# Minibinder replacements against a restriction endonuclease

Target, a restriction endonuclease (possibly a single domain): MKAGHLTLAKVDAMTGTEFEDLVASLCRRDGCTQVRRVGGANDNRADVVGRLPDGRSLVIQCKRYAPTSTIAIRELRDLLGAKVHFAADLAVLVTTTRFSSPSERFALEHGILAVHRDHLGL

Starting binder: MSELLARFRAIIQMYLFDKKGQKEYSKLRKKFKKSGSDEDLEEYRRFQRKYLEEKLKERLEKEQ

Predicted starting complex, target first:
Amino acid sequence: MKAGHLTLAKVDAMTGTEFEDLVASLCRRDGCTQVRRVGGANDNRADVVGRLPDGRSLVIQCKRYAPTSTIAIRELRDLLGAKVHFAADLAVLVTTTRFSSPSERFALEHGILAVHRDHLGL
Amino acid sequence: MSELLARFRAIIQMYLFDKKGQKEYSKLRKKFKKSGSDEDLEEYRRFQRKYLEEKLKERLEKEQ
Repeated sequence: MKAGHLTLAKVDAMTGTEFEDLVASLCRRDGCTQVRRVGGANDNRADVVGRLPDGRSLVIQCKRYAPTSTIAIRELRDLLGAKVHFAADLAVLVTTTRFSSPSERFALEHGILAVHRDHLGL
Repeated sequence: MSELLARFRAIIQMYLFDKKGQKEYSKLRKKFKKSGSDEDLEEYRRFQRKYLEEKLKERLEKEQ
């Protein structure tokens, strides 16, 4: 079986919705429950929610952006708002690009897990 | 299983299930919160990369 058919190039070609579905499916595969997409009209601050096997709740924002883009600190602030809104124990931002230095610092300072392109490309 | 899928799973394992990873993350985060320094941020970046590389290697070996 050929490993690696899902490449960064294929992920870059996904729609934002397809990327969200990928992330949701991976969470379910790893044992998260109550996984659902919450994207759409009135909540741009979280895209996927779920519950870890140990009972902790999780909110995830997914940003499928061009590799030349950078995640701005505003997006991390929006996710922090979503964490409060959902009373979530954990918040993750997953992106196909990179964080600016200020946004990465903000994420670490506030306990937001920042998953970026270099993590996906390992 | 695709390489990208293995990477996502390694990241999830680091933060969701692995007590050693969670403990080290909390330690590095606390250190960074005190200092705000570039050195502490870089230490955290190295931890993330090394941890993910280790978990990815383990998962790919299981999948081979």

All structures and binding outcomes here are computed predictions, with no experiments behind them.

## Trial 1: arginine 9 to asparagine

If binder arginine 9 becomes asparagine, predicted binding is about as strong as for the starting design, which remains the reference. A hydrogen bond replaces the salt bridge to target Asp30, and a like charge near target Arg29 disappears. These effects may cancel.

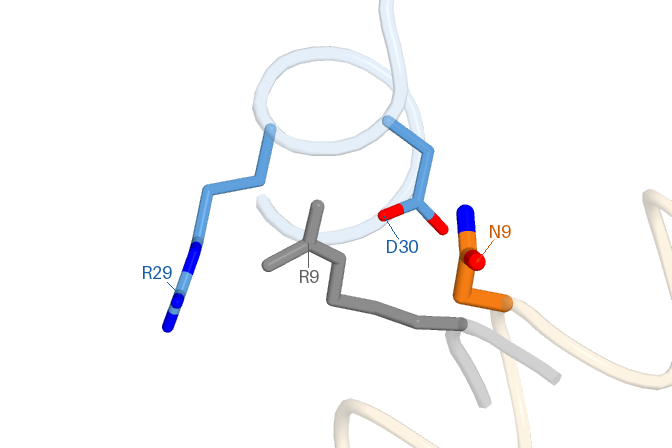
Arginine 9 (gray) to asparagine (orange), with target Arg29 and Asp30 (blue). Each close-up shows one of several predicted models, with close polar atoms joined by dashes; the text follows the consensus of the predictions, so the two can differ.

## Trial 2: isoleucine 12 to valine, phenylalanine 17 to valine

With valine at both 12 and 17, the binder is predicted to bind worse. Its Ile12 rests against target Leu26 and Asp30, and its Phe17 against Asp30 and Pro53. Neither valine keeps a lasting contact, probably for lack of reach.

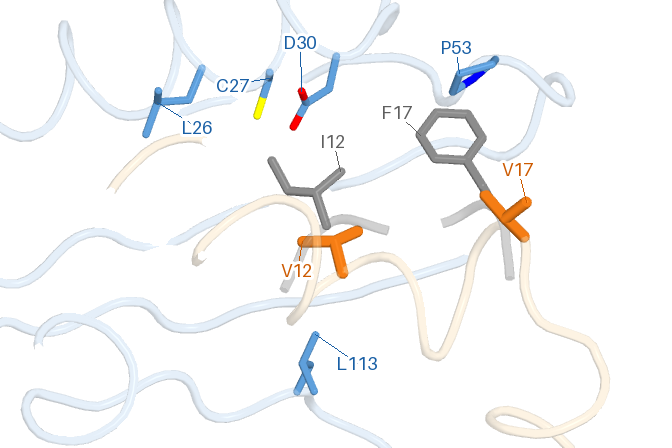
Isoleucine 12 and phenylalanine 17 to valine, with target Leu26, Asp30 and Pro53.

## Trial 3: isoleucine 12 to valine, arginine 45 to proline

Once the binder carries Val12 and Pro45, binding is expected to decrease. Val12 only grazes target Asp30, and Pro45 gives up the salt bridge to target Glu104. Proline may also strain the third helix.

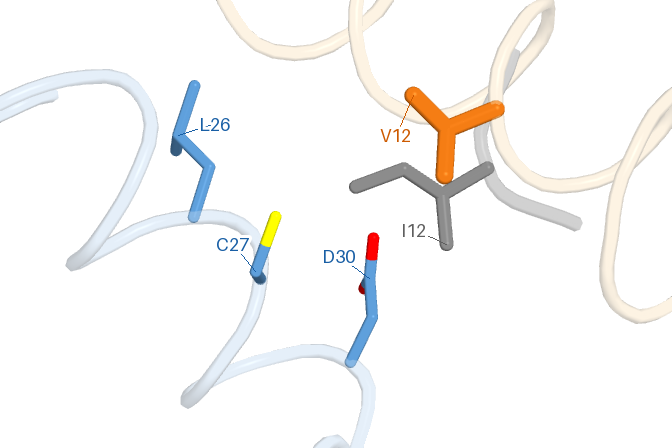
Isoleucine 12 to valine, with target Leu26, Cys27 and Asp30.

## Trial 4: leucine 16 to tyrosine, arginine 45 to tyrosine

Tyrosines at binder positions 16 and 45 are predicted to destabilize binding. Tyr16 keeps leucine's contacts and adds target Leu90, while Tyr45 trades the salt bridge to target Glu104 for a hydrogen bond and packing. The binder shifts, perhaps to accommodate the rings.

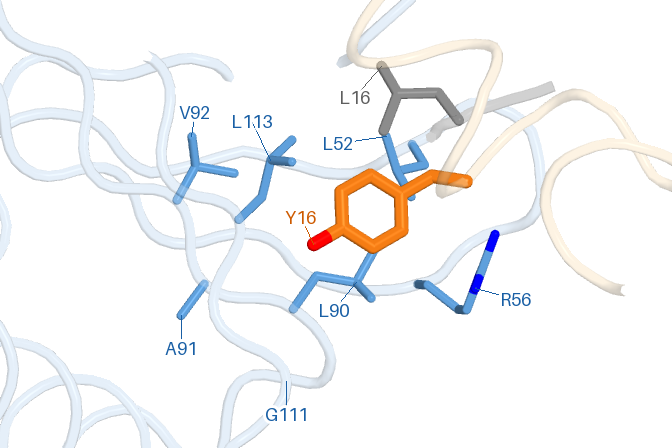
Leucine 16 to tyrosine, with target Leu52, Arg56 and Leu90.

## Trial 5: serine 2 to tyrosine, arginine 29 to valine

If the binder takes Tyr2 and Val29, it is predicted to bind less strongly. Binder Arg29 hydrogen-bonds to the backbone of target Leu108 and Glu109, which valine's side chain cannot do. Position 2 also loses target Leu6, so either replacement could be responsible.

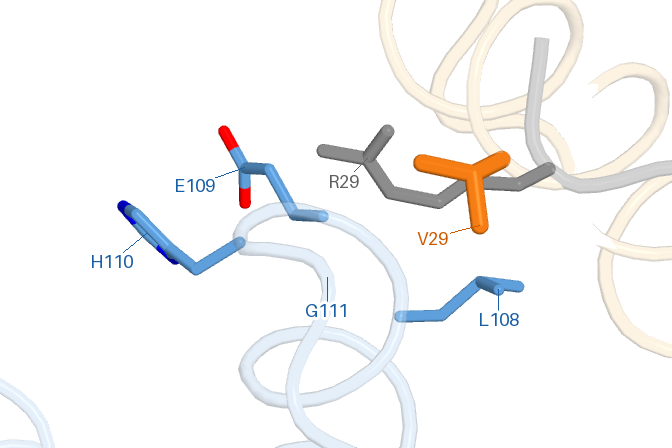
Arginine 29 to valine, with target Leu108, Glu109 and Gly111.

## Trial 6: arginine 9 to isoleucine

As for arginine 9 to isoleucine, modelled binding ends up about the same. Binder Ile9 lies against target Arg29 and Asp30 without attracting or repelling their charges, again suggesting that this salt bridge is dispensable.

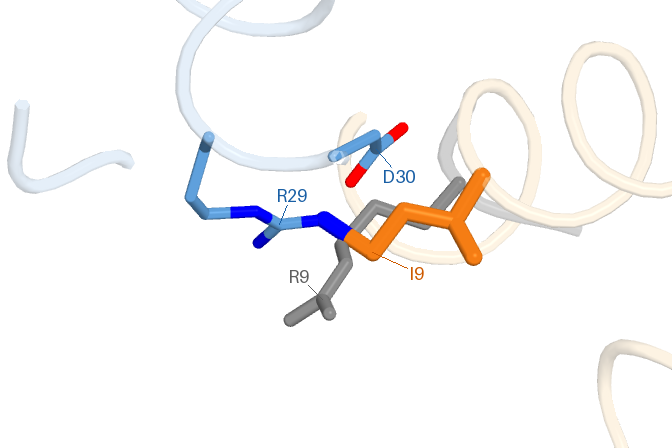
Arginine 9 to isoleucine, with target Arg29 and Asp30.

## Trial 7: phenylalanine 17 to aspartate, phenylalanine 32 to tyrosine

Once Asp17 and Tyr32 enter the binder, binding is expected to fall below the reference. Asp17 loses target Pro53 and Asp30, the latter possibly through charge repulsion. Tyr32 retains target Arg105 and Leu108 but loses Glu109.

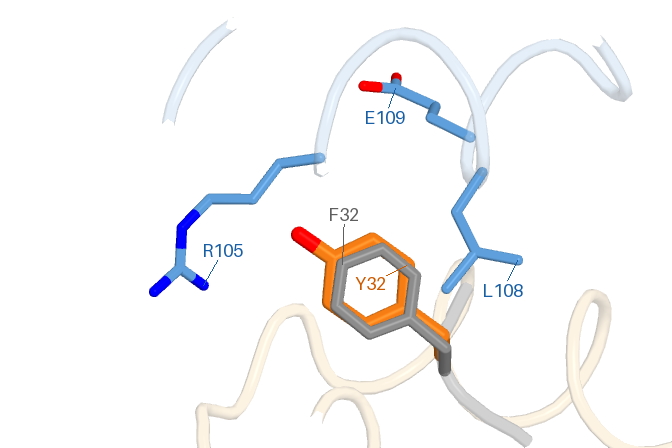
Phenylalanine 32 to tyrosine, with target Arg105, Leu108 and Glu109.

## Trial 8: methionine 1 to phenylalanine, arginine 29 to phenylalanine

Phenylalanines at binder positions 1 and 29 are predicted to destabilize binding severely. The binder cannot be placed reliably, so its new contacts are unknown. Since its Met1 only brushes the target, losing its Arg29 hydrogen bonds to a bulky ring seems the likelier cause.

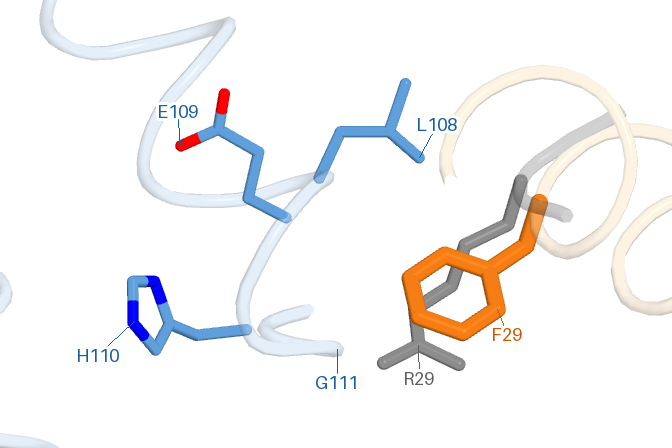
Arginine 29 to phenylalanine, with target Leu108, Glu109 and Gly111.

## Trial 9: methionine 1 to tyrosine, phenylalanine 17 to isoleucine

If given Tyr1 and Ile17, the binder is expected to bind less strongly. Tyr1 gains a backbone hydrogen bond to target Gly4 and touches Leu22. However, Ile17 loses phenylalanine's contacts and binder Phe8 leaves target Val94 and Leu120, which may outweigh those gains.

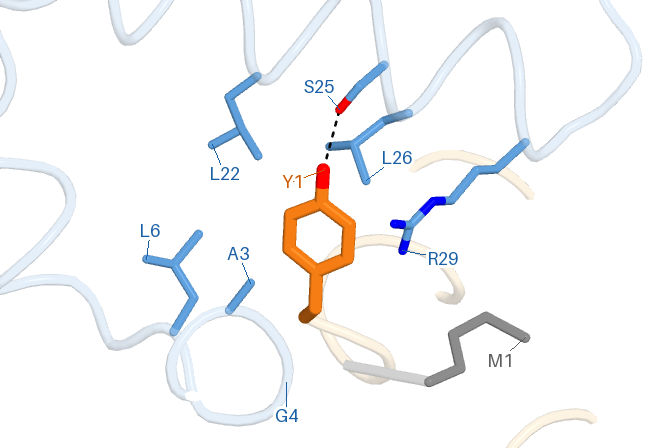
Methionine 1 to tyrosine, with target Gly4 and Leu22, the old binder overlaid on the new pose.

## Trial 10: arginine 7 to phenylalanine

As for arginine 7 to phenylalanine, predicted binding ends up worse. Binder Arg7 lies along target His119, Leu120 and Gly121, whereas the ring meets only Leu120. The binder shifts and its Phe8 loses that leucine, suggesting that a rigid ring fits poorly here.

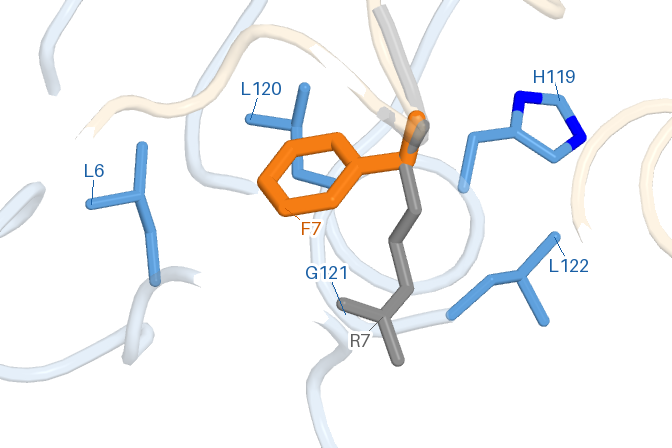
Arginine 7 to phenylalanine, with target His119, Leu120 and Gly121.

## Trial 11: arginine 29 to tyrosine, leucine 41 to glutamine

Once the binder has Tyr29 and Gln41, binding is expected to drop sharply, and no dependable pose emerges. In the reference, binder Leu41 leans on target Arg105 while binder Arg29 grips nearby backbone. The resemblance to trial 8 hints that position 29 rejects rings, though neither trial isolates it.

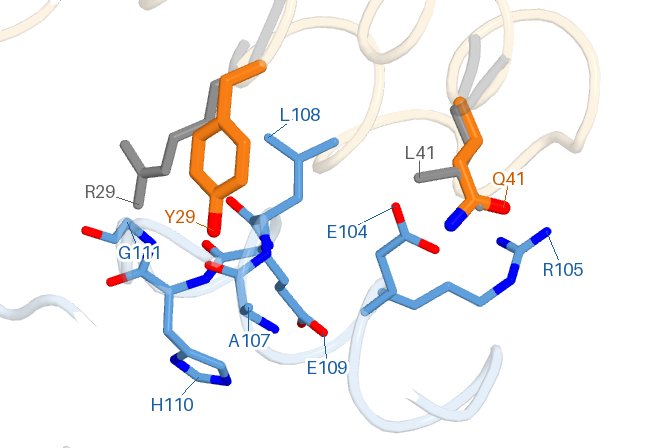
Arginine 29 to tyrosine and leucine 41 to glutamine, overlaid on the earlier pose, with target Arg105, Leu108 and Glu109.

## Trial 12: phenylalanine 17 to leucine

Changing phenylalanine 17 to leucine is predicted to be roughly neutral for binding. Binder Leu17 only skims target Pro53, and some packing elsewhere disappears, so the contacts do not explain this tolerance.

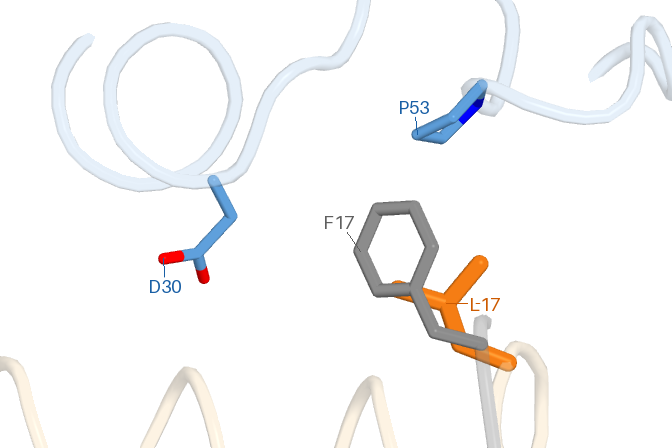
Phenylalanine 17 to leucine, with target Asp30 and Pro53.

## Trial 13: leucine 5 to glutamate, glutamine 13 to phenylalanine

If the binder takes Glu5 and Phe13, it is predicted to bind more strongly, and this design becomes the reference. Glu5 keeps leucine's contact with target Leu26, and its charge may suit nearby target Arg29. Phe13 reaches target Cys27, where glutamine has no lasting contact, and binder Arg59 gains a salt bridge to target Asp30. Neither replacement can be credited alone.

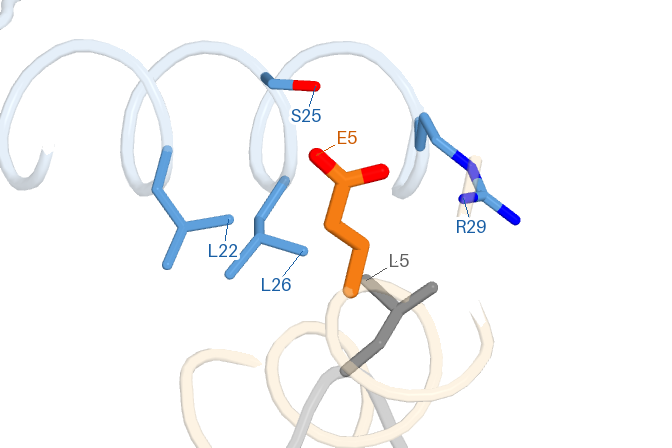
Leucine 5 to glutamate, with target Leu26 and Arg29.

## Trial 14: isoleucine 12 to leucine, phenylalanine 13 to aspartate

With Leu12 and Asp13, the binder ends up with better predicted binding, and both enter the reference. Leu12 settles against target Asp30, whereas the preceding Ile12 makes only glancing contacts. Asp13 gives up target Cys27, which binder Phe8 picks up as the pose moves. The gain may come from this reseating.

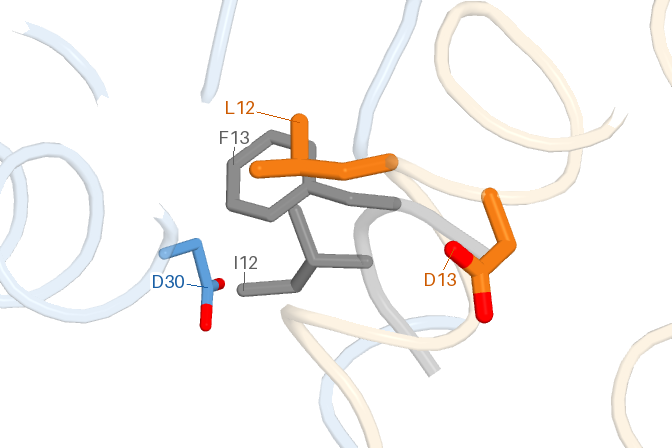
Isoleucine 12 to leucine and phenylalanine 13 to aspartate, with target Asp30, the old binder overlaid on the new pose.

## Trial 15: arginine 7 to asparagine

Once arginine 7 becomes asparagine, binding is expected to increase, and the replacement joins the reference. Binder Arg7 only rests against target Leu120 and Gly121, while Asn7 hydrogen-bonds to the backbone of Leu120 and Leu122. A short amide appears well matched to this exposed backbone.

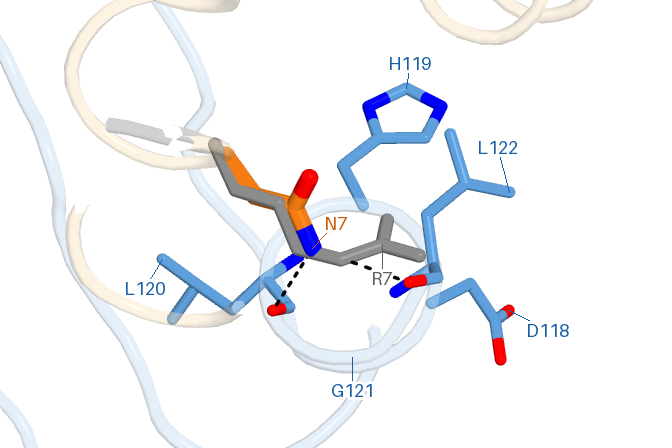
Arginine 7 to asparagine, with target Leu120, Gly121 and Leu122.

## Trial 16: phenylalanine 17 to asparagine, glutamate 53 to lysine

Asn17 and Lys53 in the binder are predicted to destabilize binding. Position 53 still touches target Leu122, but position 17 loses target Leu52 and Pro53. That lost nonpolar packing is a plausible cause, although the charge reversal may contribute.

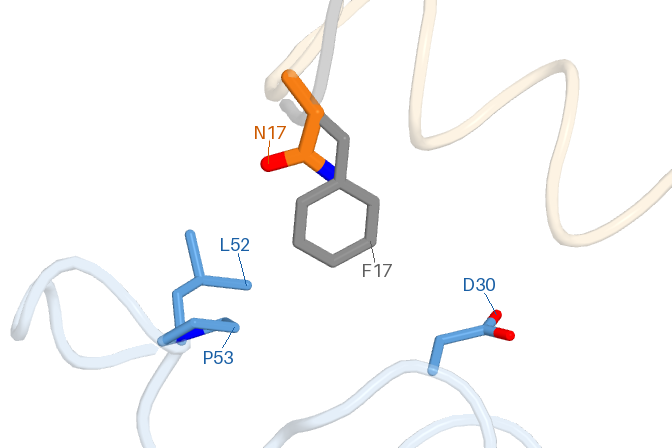
Phenylalanine 17 to asparagine, with target Leu52 and Pro53.

## Trial 17: isoleucine 11 to alanine, tyrosine 44 to phenylalanine

If given Ala11 and Phe44, the binder is expected to bind about as strongly, so the reference stands. Ala11 keeps target Val115 but loses His119 and Leu120, and Phe44 retains target Leu108. Small packing gains elsewhere may compensate.

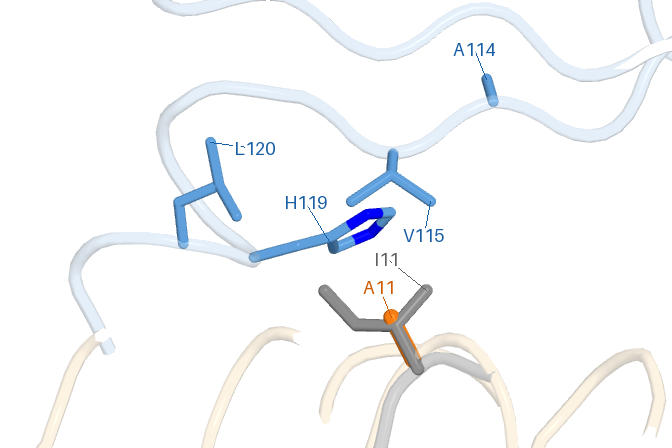
Isoleucine 11 to alanine, with target Val115, His119 and Leu120.

## The final design and what the target wants

The best design comes from trial 15 and is predicted to bind far better than the start. It carries leucine 5 to glutamate, arginine 7 to asparagine, isoleucine 12 to leucine and glutamine 13 to aspartate.

Final binder: MSELEANFRAILDMYLFDKKGQKEYSKLRKKFKKSGSDEDLEEYRRFQRKYLEEKLKERLEKEQ

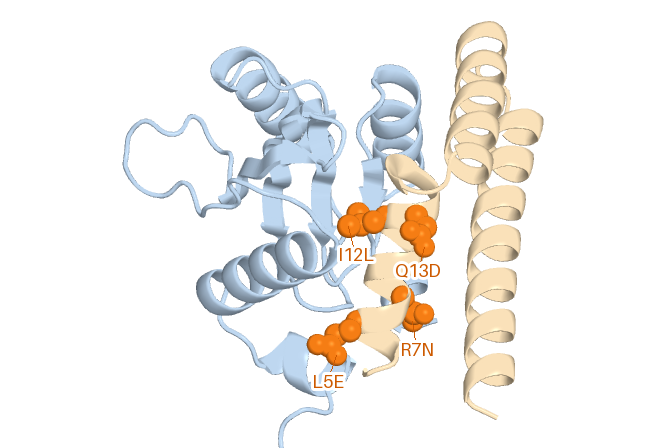
The final complex, with the target pale blue, the binder pale orange and changed side chains as orange spheres.

The predictions favor a largely nonpolar face on the binder's first helix. Its Phe8 sits among target Leu26, Cys27, Val94, Val115 and Leu120, and its Tyr15 and Leu16 cover target Leu113. They favor phenylalanine or leucine at binder position 17 and asparagine at 7, the only gain traced to a single replacement. Binder Glu5, Leu12 and Asp13 have support only from paired replacements.

On the other helices, the predictions favor keeping binder Arg29 for backbone hydrogen bonds, Phe32 for packing and Arg45 for its salt bridge to target Glu104. Binder Asp38 pairs with target Arg105 but is untested. Binder positions 9, 11 and 44 tolerate the replacements tried.

The predictions argue against phenylalanine at binder position 7 and, on paired evidence, against short polar or beta-branched residues at 17, removing arginine at 45 and, above all, aromatic rings at 29.